# A nanobody against a bacterial plasmid stabilization protein

A phenylalanine juts from a helix of this target, a bacterial plasmid stabilization system protein, and the starting nanobody gathers its CDR1 and CDR2 loops around the ring. Every structure and effect described here comes from a computer model, and none has been confirmed by experiment.

Target sequence: MHNIFYTPQAQKDLADIRDFIEKNDPEIAIKVIETIFFYINNLSLFPHIGKQSNSQLWCREIIEPTFRYRIIYEYDGTHVRVVAIFKYKNM

Starting nanobody: QVQLQESGGGLVQTGGSLRLSCKASGRGFDKLNSAWSRQAPGKQREFVASISGSGGLTYYSGSVKGRFTVSRDNAKETVYLQMNDLKPEDSAVYYCAAKRPIKLDFSEITTDYWGRGTQVTVSS

Predicted complex (target, then binder):
Amino acid sequence: MHNIFYTPQAQKDLADIRDFIEKNDPEIAIKVIETIFFYINNLSLFPHIGKQSNSQLWCREIIEPTFRYRIIYEYDGTHVRVVAIFKYKNM
Amino acid sequence: QVQLQESGGGLVQTGGSLRLSCKASGRGFDKLNSAWSRQAPGKQREFVASISGSGGLTYYSGSVKGRFTVSRDNAKETVYLQMNDLKPEDSAVYYCAAKRPIKLDFSEITTDYWGRGTQVTVSS
């Protein structure tokens, strides 16, 4: 088991995602947050499943495939630190 | 509070299929995410597949995607791993795990549950 920590940026990202979606559809906001957390939860058991991030060197990355959020994290052998969560959109 | 027991392992030829079961005992299993991992002799334990408590979300390692399917039957308190097109490199002890979902309050959940494992051996 591995402890998961969130940087201030990651905490803000999660809150911003929830708040943005919640304005139009609170039930979808819940589903999006739960989906992101499902994938983060896998990291506490299996921190090596992410691949090296092309967008942020020295970090690993997993992609949540339902809503297409990227989850950027570091792993130091003991702790998982979630650094950023974002969805890449042109619009 | 939750105990997990894997079954369904055994000896199978390359190209064959097996279905593993992870039977849970205890209340609230339908609220727990579950995962399968495996460990071959001399290797580190590796992730195989995971499934959310409701069964609505699944995730697979690249080495098994398309060949393995994780599923669950909450009425039977059981998680399954259907393994098709088995290869010698799939030979390992397979472990089931369960874990509470993370909540937005950022608290860490320390209640992990692990099974004792079931051996899968794939012959050439």

Residues are numbered sequentially along each chain, not by an antibody scheme. The phenylalanine is target Phe38. Each step edits the nanobody and is compared with the template, the best design so far.

## The target helix and its flanks

Step 1. Asn33, in CDR1, lies against target Phe38 and hydrogen-bonds to target Asn41. Leu104, in CDR3, touches target Arg18 and Phe37. Would Asn33 to Asp with Leu104 to Ile set the binder back?

Result: No, the prediction is more like standing still, so the template stays. Asp33, similar in shape to asparagine, makes the same contacts. Ile104 keeps target Phe37 and lets go of Arg18.

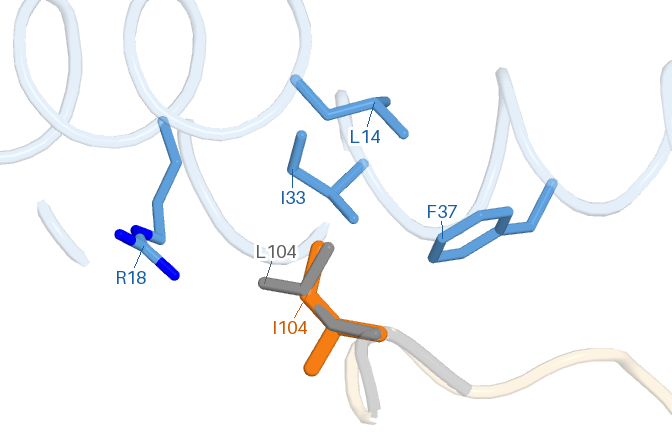
Leu104 to Ile beside target Leu14, Arg18, Ile33 and Phe37, with the old side chain gray, the new one orange and target residues blue. In every panel, a dashed line is a polar contact in that particular model; the text goes by what most predictions agree on, which may be fewer bonds.

Step 2. Tyr59, in CDR2, rests on target Tyr39 and Ile49. In CDR3, Ile102 meets target Phe37, Ile40 and Asn41, and Phe106 meets target Tyr6, Gln11 and Leu14. Do Tyr59 to Leu, Ile102 to Val and Phe106 to Trp together strengthen, weaken or preserve binding?

Result: They preserve it, by this estimate, and are not adopted. Leu59 trades target Ile49 for Phe38, Val102 settles on target Tyr6 and Phe37, and Trp106 also reaches Phe37. Binder Thr58 loses its backbone hydrogen bond to target Tyr39. Gains and losses may cancel.

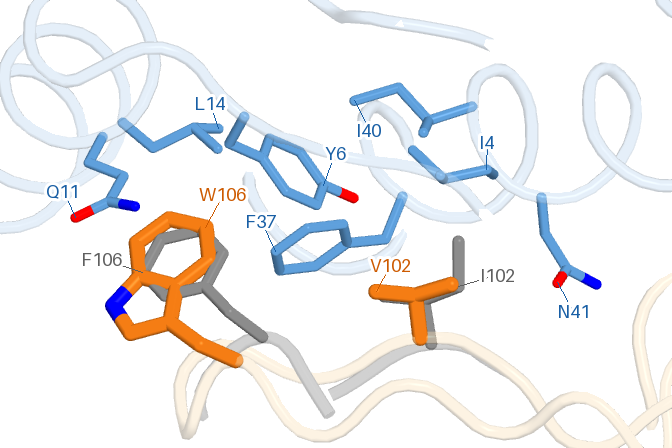
Phe106 to Trp and Ile102 to Val among target Tyr6, Gln11, Leu14, Phe37, Ile40 and Asn41.

Step 3. Tyr59 still covers target Tyr39 and Ile49, while Lys103 grazes target Phe37. Tyr59 to Asn with Lys103 to Phe: keep or toss?

Result: Toss; predicted binding worsens. The model cannot place this variant reliably, so there are no contacts to show which edit is responsible.

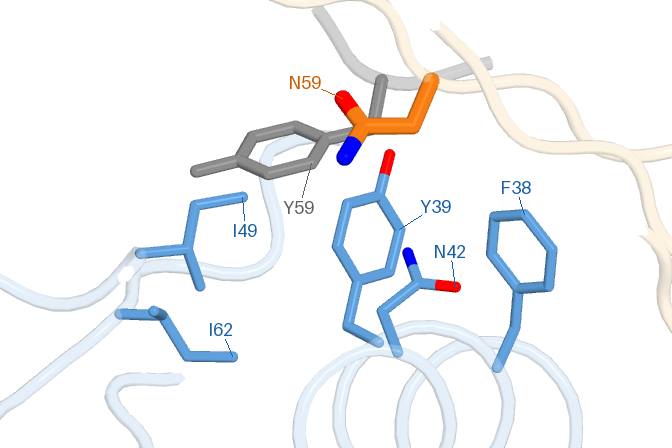
Tyr59 to Asn near target Phe38, Tyr39, Asn42 and Ile49.

Step 4. Ser50, in CDR2, touches target Phe38 and hydrogen-bonds to target Asn42, close to where binder Asn33 meets Phe38 and Asn41. Which binds more strongly, the template or a variant with Asn33 to Asp and Ser50 to Arg?

Result: The template, by a wide predicted margin. The variant finds no dependable pose. Since Asp33 was tolerated in step 1, suspicion falls on Arg50, probably too long for the space that serine occupies.

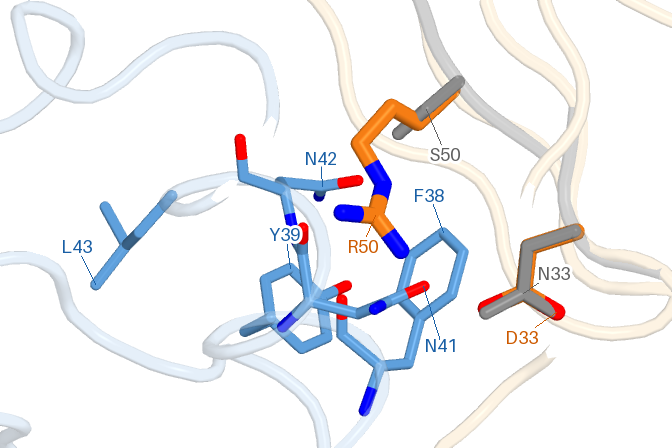
Ser50 to Arg and Asn33 to Asp, laid onto the earlier design's pose, by target Phe38, Asn41 and Asn42.

Step 5. Ile51 only brushes target Phe38. Lys99 lies along target Asn41 and Leu45 and hydrogen-bonds to Ser44, and Glu108 touches target Asn3. With Ile51 to Trp, Lys99 to Leu and Glu108 to Ser, does the binder gain or lose affinity?

Result: Neither; computed affinity is about unchanged, and the template stands. Leu99 retains the packing without the hydrogen bond, suggesting that lysine's hydrocarbon stem does part of its work. Trp51 and Ser108 hardly reach the target.

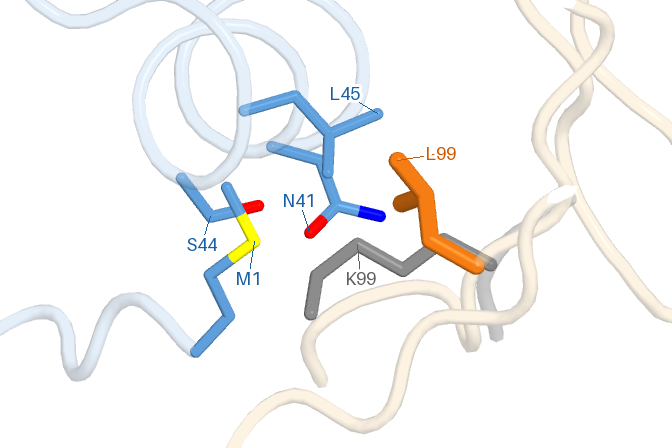
Lys99 to Leu beside target Met1, Asn41, Ser44 and Leu45.

Step 6. Asn33 offers a polar amide to both the ring of target Phe38 and target Asn41. Is there any binding penalty from Asn33 to Leu?

Result: None; the model predicts a bonus, and this becomes the template. Leu33 nestles against both residues, and its nonpolar surface probably suits the ring better than asparagine or aspartate does. Binder Lys99 takes over hydrogen bonding to target Asn41, and binder Tyr59 gains target Phe38 and Asn42.

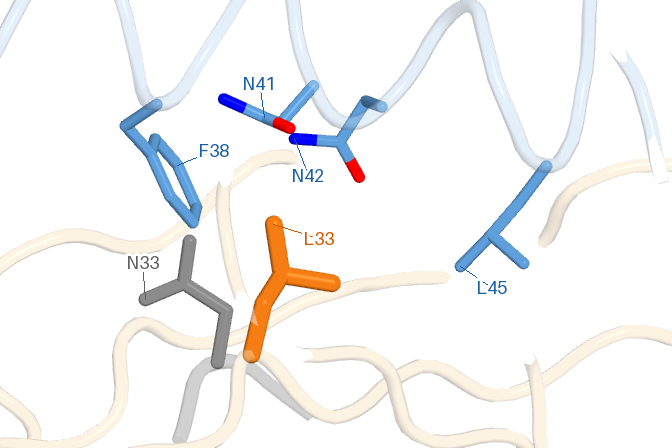
Asn33 to Leu among target Phe38, Asn41, Asn42 and Leu45.

## Aromatic contacts in CDR3 and CDR2

Step 7. Phe106 now leans on target Tyr6 and Gln11. Would Phe106 to Val be a move backward?

Result: No, predicted binding holds level, and Phe106 stays. The shorter valine scarcely reaches either residue. With tryptophan also tolerated in step 2, this position seems to contribute little.

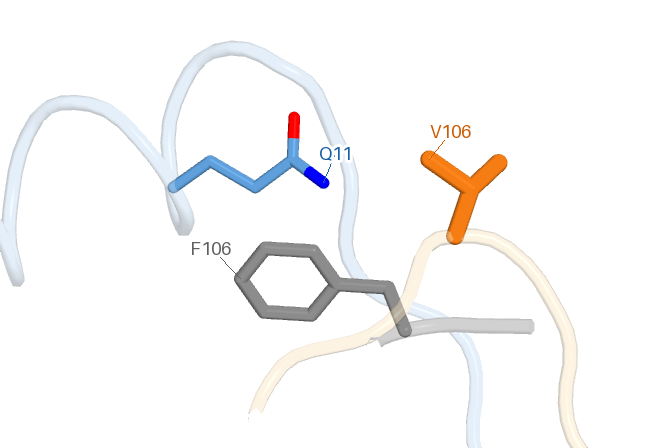
Phe106 to Val near target Gln11, with the old binder laid onto the new pose.

Step 8. Tyr59 spans target Phe38, Tyr39, Asn42 and Ile49. What is your best estimate for Tyr59 to Asn alone: stronger, weaker or similar binding?

Result: Similar, by this estimate, so Tyr59 remains. Asn59 still touches target Phe38 and Tyr39, and a hydrogen bond to Asn42 may offset the loss of Ile49. This points to Phe103 as the trouble in step 3, although the template has since changed.

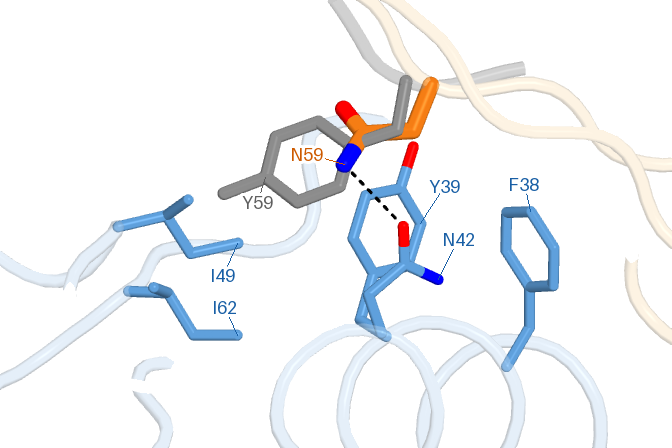
Tyr59 to Asn facing target Phe38, Tyr39, Asn42 and Ile49.

## Around target Asn41 and Asn42

Step 9. Ser50 hydrogen-bonds to target Asn42, which Tyr59 also touches along with Phe38, Tyr39 and Ile49. Ile102 now contacts target Ile4 and bonds through the backbone to Asn41. Ser50 to Ile, Tyr59 to Phe and Ile102 to Leu: keep or toss?

Result: Toss; predicted binding falls sharply, with no trustworthy pose. The other edits are conservative, so Ile50 is the likeliest cause: it adds bulk and removes the hydroxyl. That fits step 4, though neither step isolates position 50.

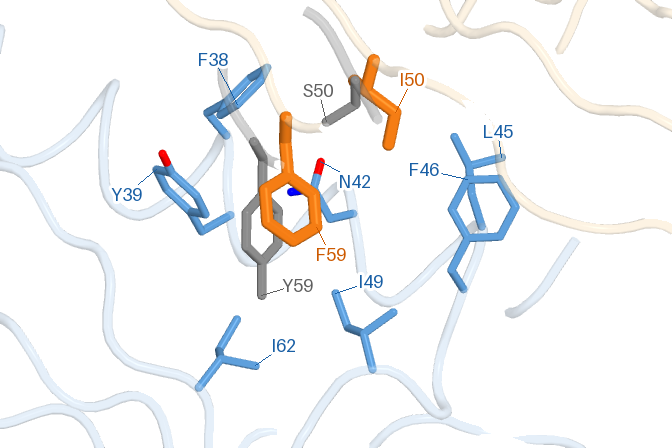
Tyr59 to Phe and Ser50 to Ile around target Phe38, Tyr39, Asn42, Phe46 and Ile49.

Step 10. Ser52 sits against target Phe38, and Ile102 still meets target Ile4 and Asn41. How does Ser52 to Asn with Ile102 to Val rank against the template?

Result: The variant appears stronger in the model, and both edits carry forward. Asn52 stays on target Phe38. Val102 gives up Ile4 but keeps the backbone bond, while binder Lys103 moves onto target Phe37. The loop may seat better, but the credit cannot be divided.

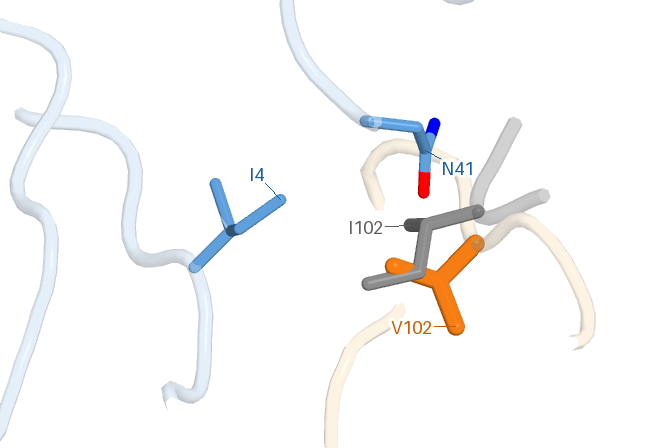
Ile102 to Val beside target Ile4 and Asn41.

## The target's N terminus and the helix face

Step 11. Leu57 rests on target Glu34, Thr35 and Phe38. Glu108 skims target Asn3, and Thr110 skims target Met1, Asn3 and Ser44. Do Leu57 to Ile, Glu108 to Arg and Thr110 to Leu gain or lose affinity?

Result: They gain predicted affinity, and all join the template. Ile57 keeps the same partners, and Arg108 makes no lasting contact. Leu110 presses against target Met1 and Asn3, and binder Lys99 also reaches Met1. Covering that oily methionine plausibly helps, though no edit is tested alone.

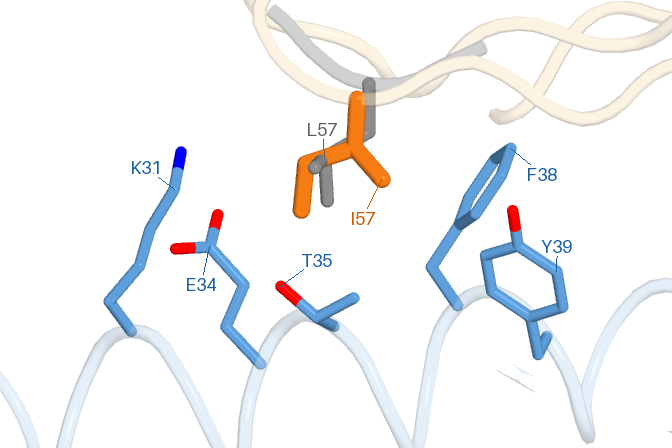
Leu57 to Ile near target Lys31, Glu34, Thr35, Phe38 and Tyr39.

Step 12. Ile51 and Ala97 lightly touch target Phe38 and Leu45, respectively, while Leu104 lies on target Tyr6 and Phe37. Is there a penalty from Ile51 to Tyr, Ala97 to Val and Leu104 to Met?

Result: Yes, a large predicted penalty, and the edits are dropped. No convincing pose remains to explain it. Bulk alone at 51 is a poor explanation, given Trp51 in step 5.

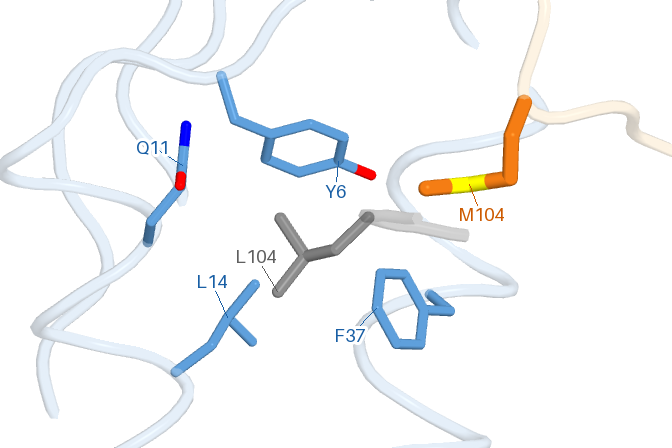
Leu104 to Met, laid onto the earlier design's pose, among target Tyr6, Gln11, Leu14 and Phe37.

Step 13. Thr111 only just reaches target Met1. Would Thr111 to Ile cost the binder ground?

Result: No, but it gains none in the prediction either, and the template is unchanged. Ile111 has no consistent target contact, so its extra nonpolar surface probably goes unused.

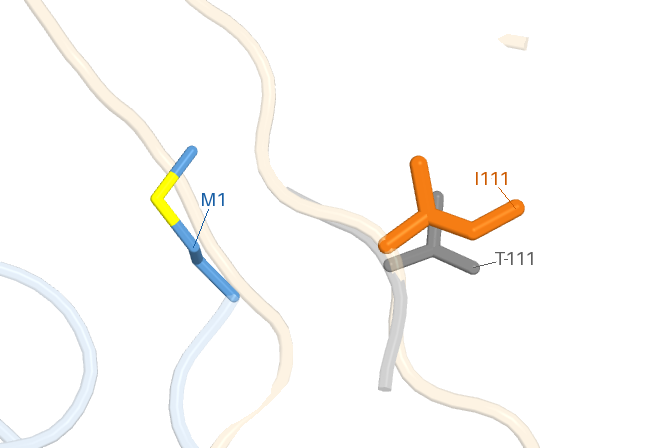
Thr111 to Ile near target Met1.

Step 14. Lys103 lies on target Phe37, Thr111 grazes target Met1, and Asp112 touches target Met1 and Leu45. Do Lys103 to Gly, Thr111 to Ile and Asp112 to Ala strengthen, weaken or preserve binding?

Result: They strengthen it, by this estimate, and form the new template. Gly103 and Ile111 have only glancing contacts, and Ala112 keeps just target Met1. As Ile111 was neutral alone, the gain may come from removing charges beside nonpolar target residues or from glycine letting the loop relax.

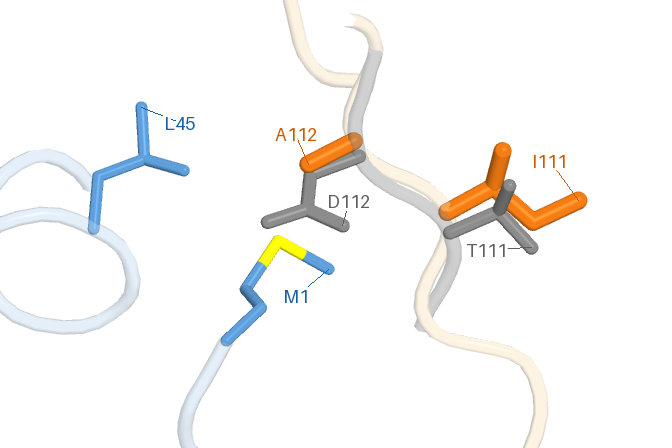
Asp112 to Ala and Thr111 to Ile beside target Met1 and Leu45.

## The neighbourhood of target Phe38 and Asn41

Step 15. Leu33 covers target Phe38 and Asn41, Tyr59 spans target Phe38, Tyr39, Asn42 and Ile49, and Ile111 brushes target Met1. Leu33 to Tyr, Tyr59 to Gln and Ile111 to Arg: keep or toss?

Result: Toss; modelled binding is far weaker. Tyr33 extends to target Asn42 and Leu45, both it and Gln59 hydrogen-bond to Asn42, and Arg111 makes no stable contact. Yet binder Thr58 loses its bond to target Tyr39, binder Pro101 leaves target Asn41, and binder Leu104 leaves target Tyr6. The large Tyr33 may push the loops out of place, though the contacts do not settle the cause.

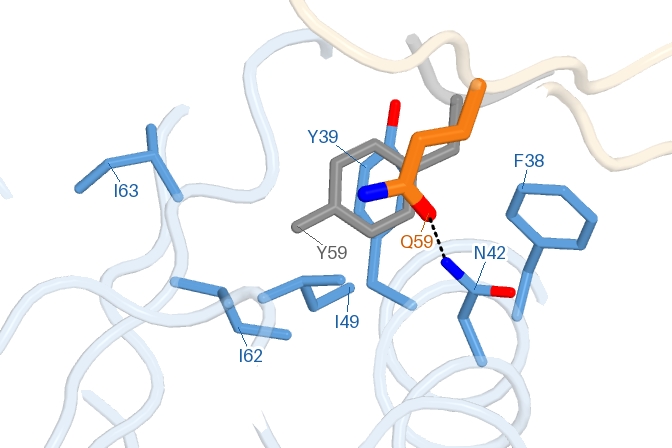
Tyr59 to Gln near target Phe38, Tyr39, Asn42 and Ile49.

Step 16. Ile51 grazes target Phe38. Lys99 touches target Met1 and Leu45 and hydrogen-bonds to Asn41 and Ser44, while Val102 bonds through the backbone to target Asn41. Which binds more strongly, the template or a variant with Ile51 to Glu, Lys99 to His and Val102 to Tyr?

Result: The template, by far, in the prediction, and the variant has no credible pose. Glu51 may put charge into the nanobody's core, or the new rings may crowd target Asn41; these possibilities cannot be separated.

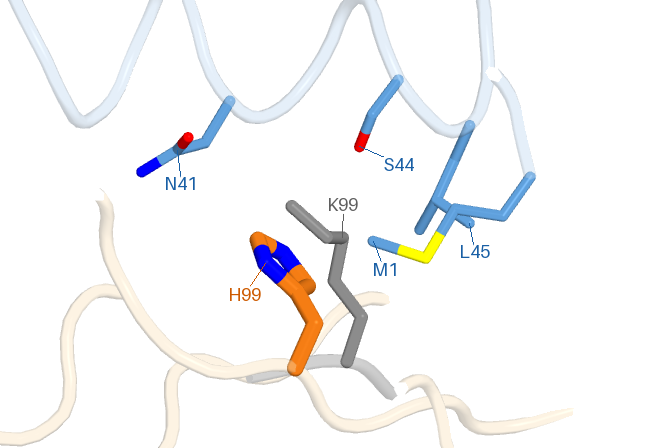
Lys99 to His among target Met1, Asn41, Ser44 and Leu45.

## The complete interface

The best design is the template from step 14, predicted to bind far better than the start and with a confidently modelled interface. It carries Leu33, Asn52, Ile57, Val102, Gly103, Arg108, Leu110, Ile111 and Ala112.

Final nanobody: QVQLQESGGGLVQTGGSLRLSCKASGRGFDKLLSAWSRQAPGKQREFVASINGSGGITYYSGSVKGRFTVSRDNAKETVYLQMNDLKPEDSAVYYCAAKRPVGLDFSRILIAYWGRGTQVTVSS

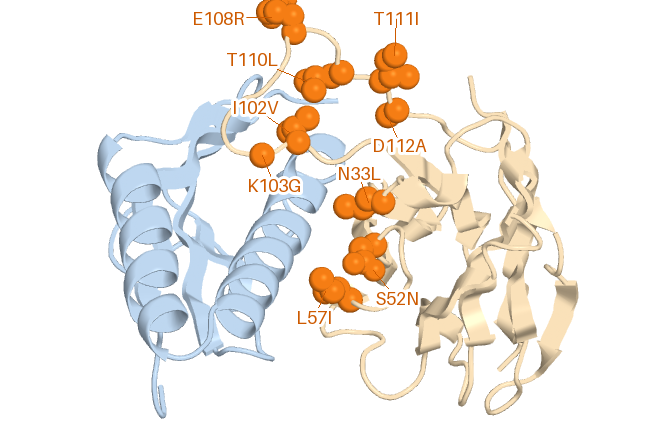
The whole final complex, with the target pale blue, the binder pale orange and side chains that differ from the start as orange spheres.

The predictions favor enclosing target Phe38 with binder Leu33, Asn52, Ile57 and Tyr59. A medium-sized nonpolar side chain at 33 has the clearest support, while 59 also accepts leucine or asparagine. Binder Ala35, Ser37, Phe47 and Trp114 surround target Phe46 at both start and finish, but were never varied.

For the polar patch, the predictions favor a small serine at 50 facing target Asn42, and Lys99 reaching target Asn41 and Ser44, although leucine at 99 was tolerated in one combination. Toward the edges, they favor compact, uncharged residues: Val102, Gly103 and Leu104 around target Asn41, Phe37 and Tyr6, and Leu110 and Ala112 against target Met1. Position 106 appears forgiving.

The main thing to avoid appears to be bulk at 50, followed by aromatic rings at 33, 102 or 103, though each of these warnings rests on combined edits.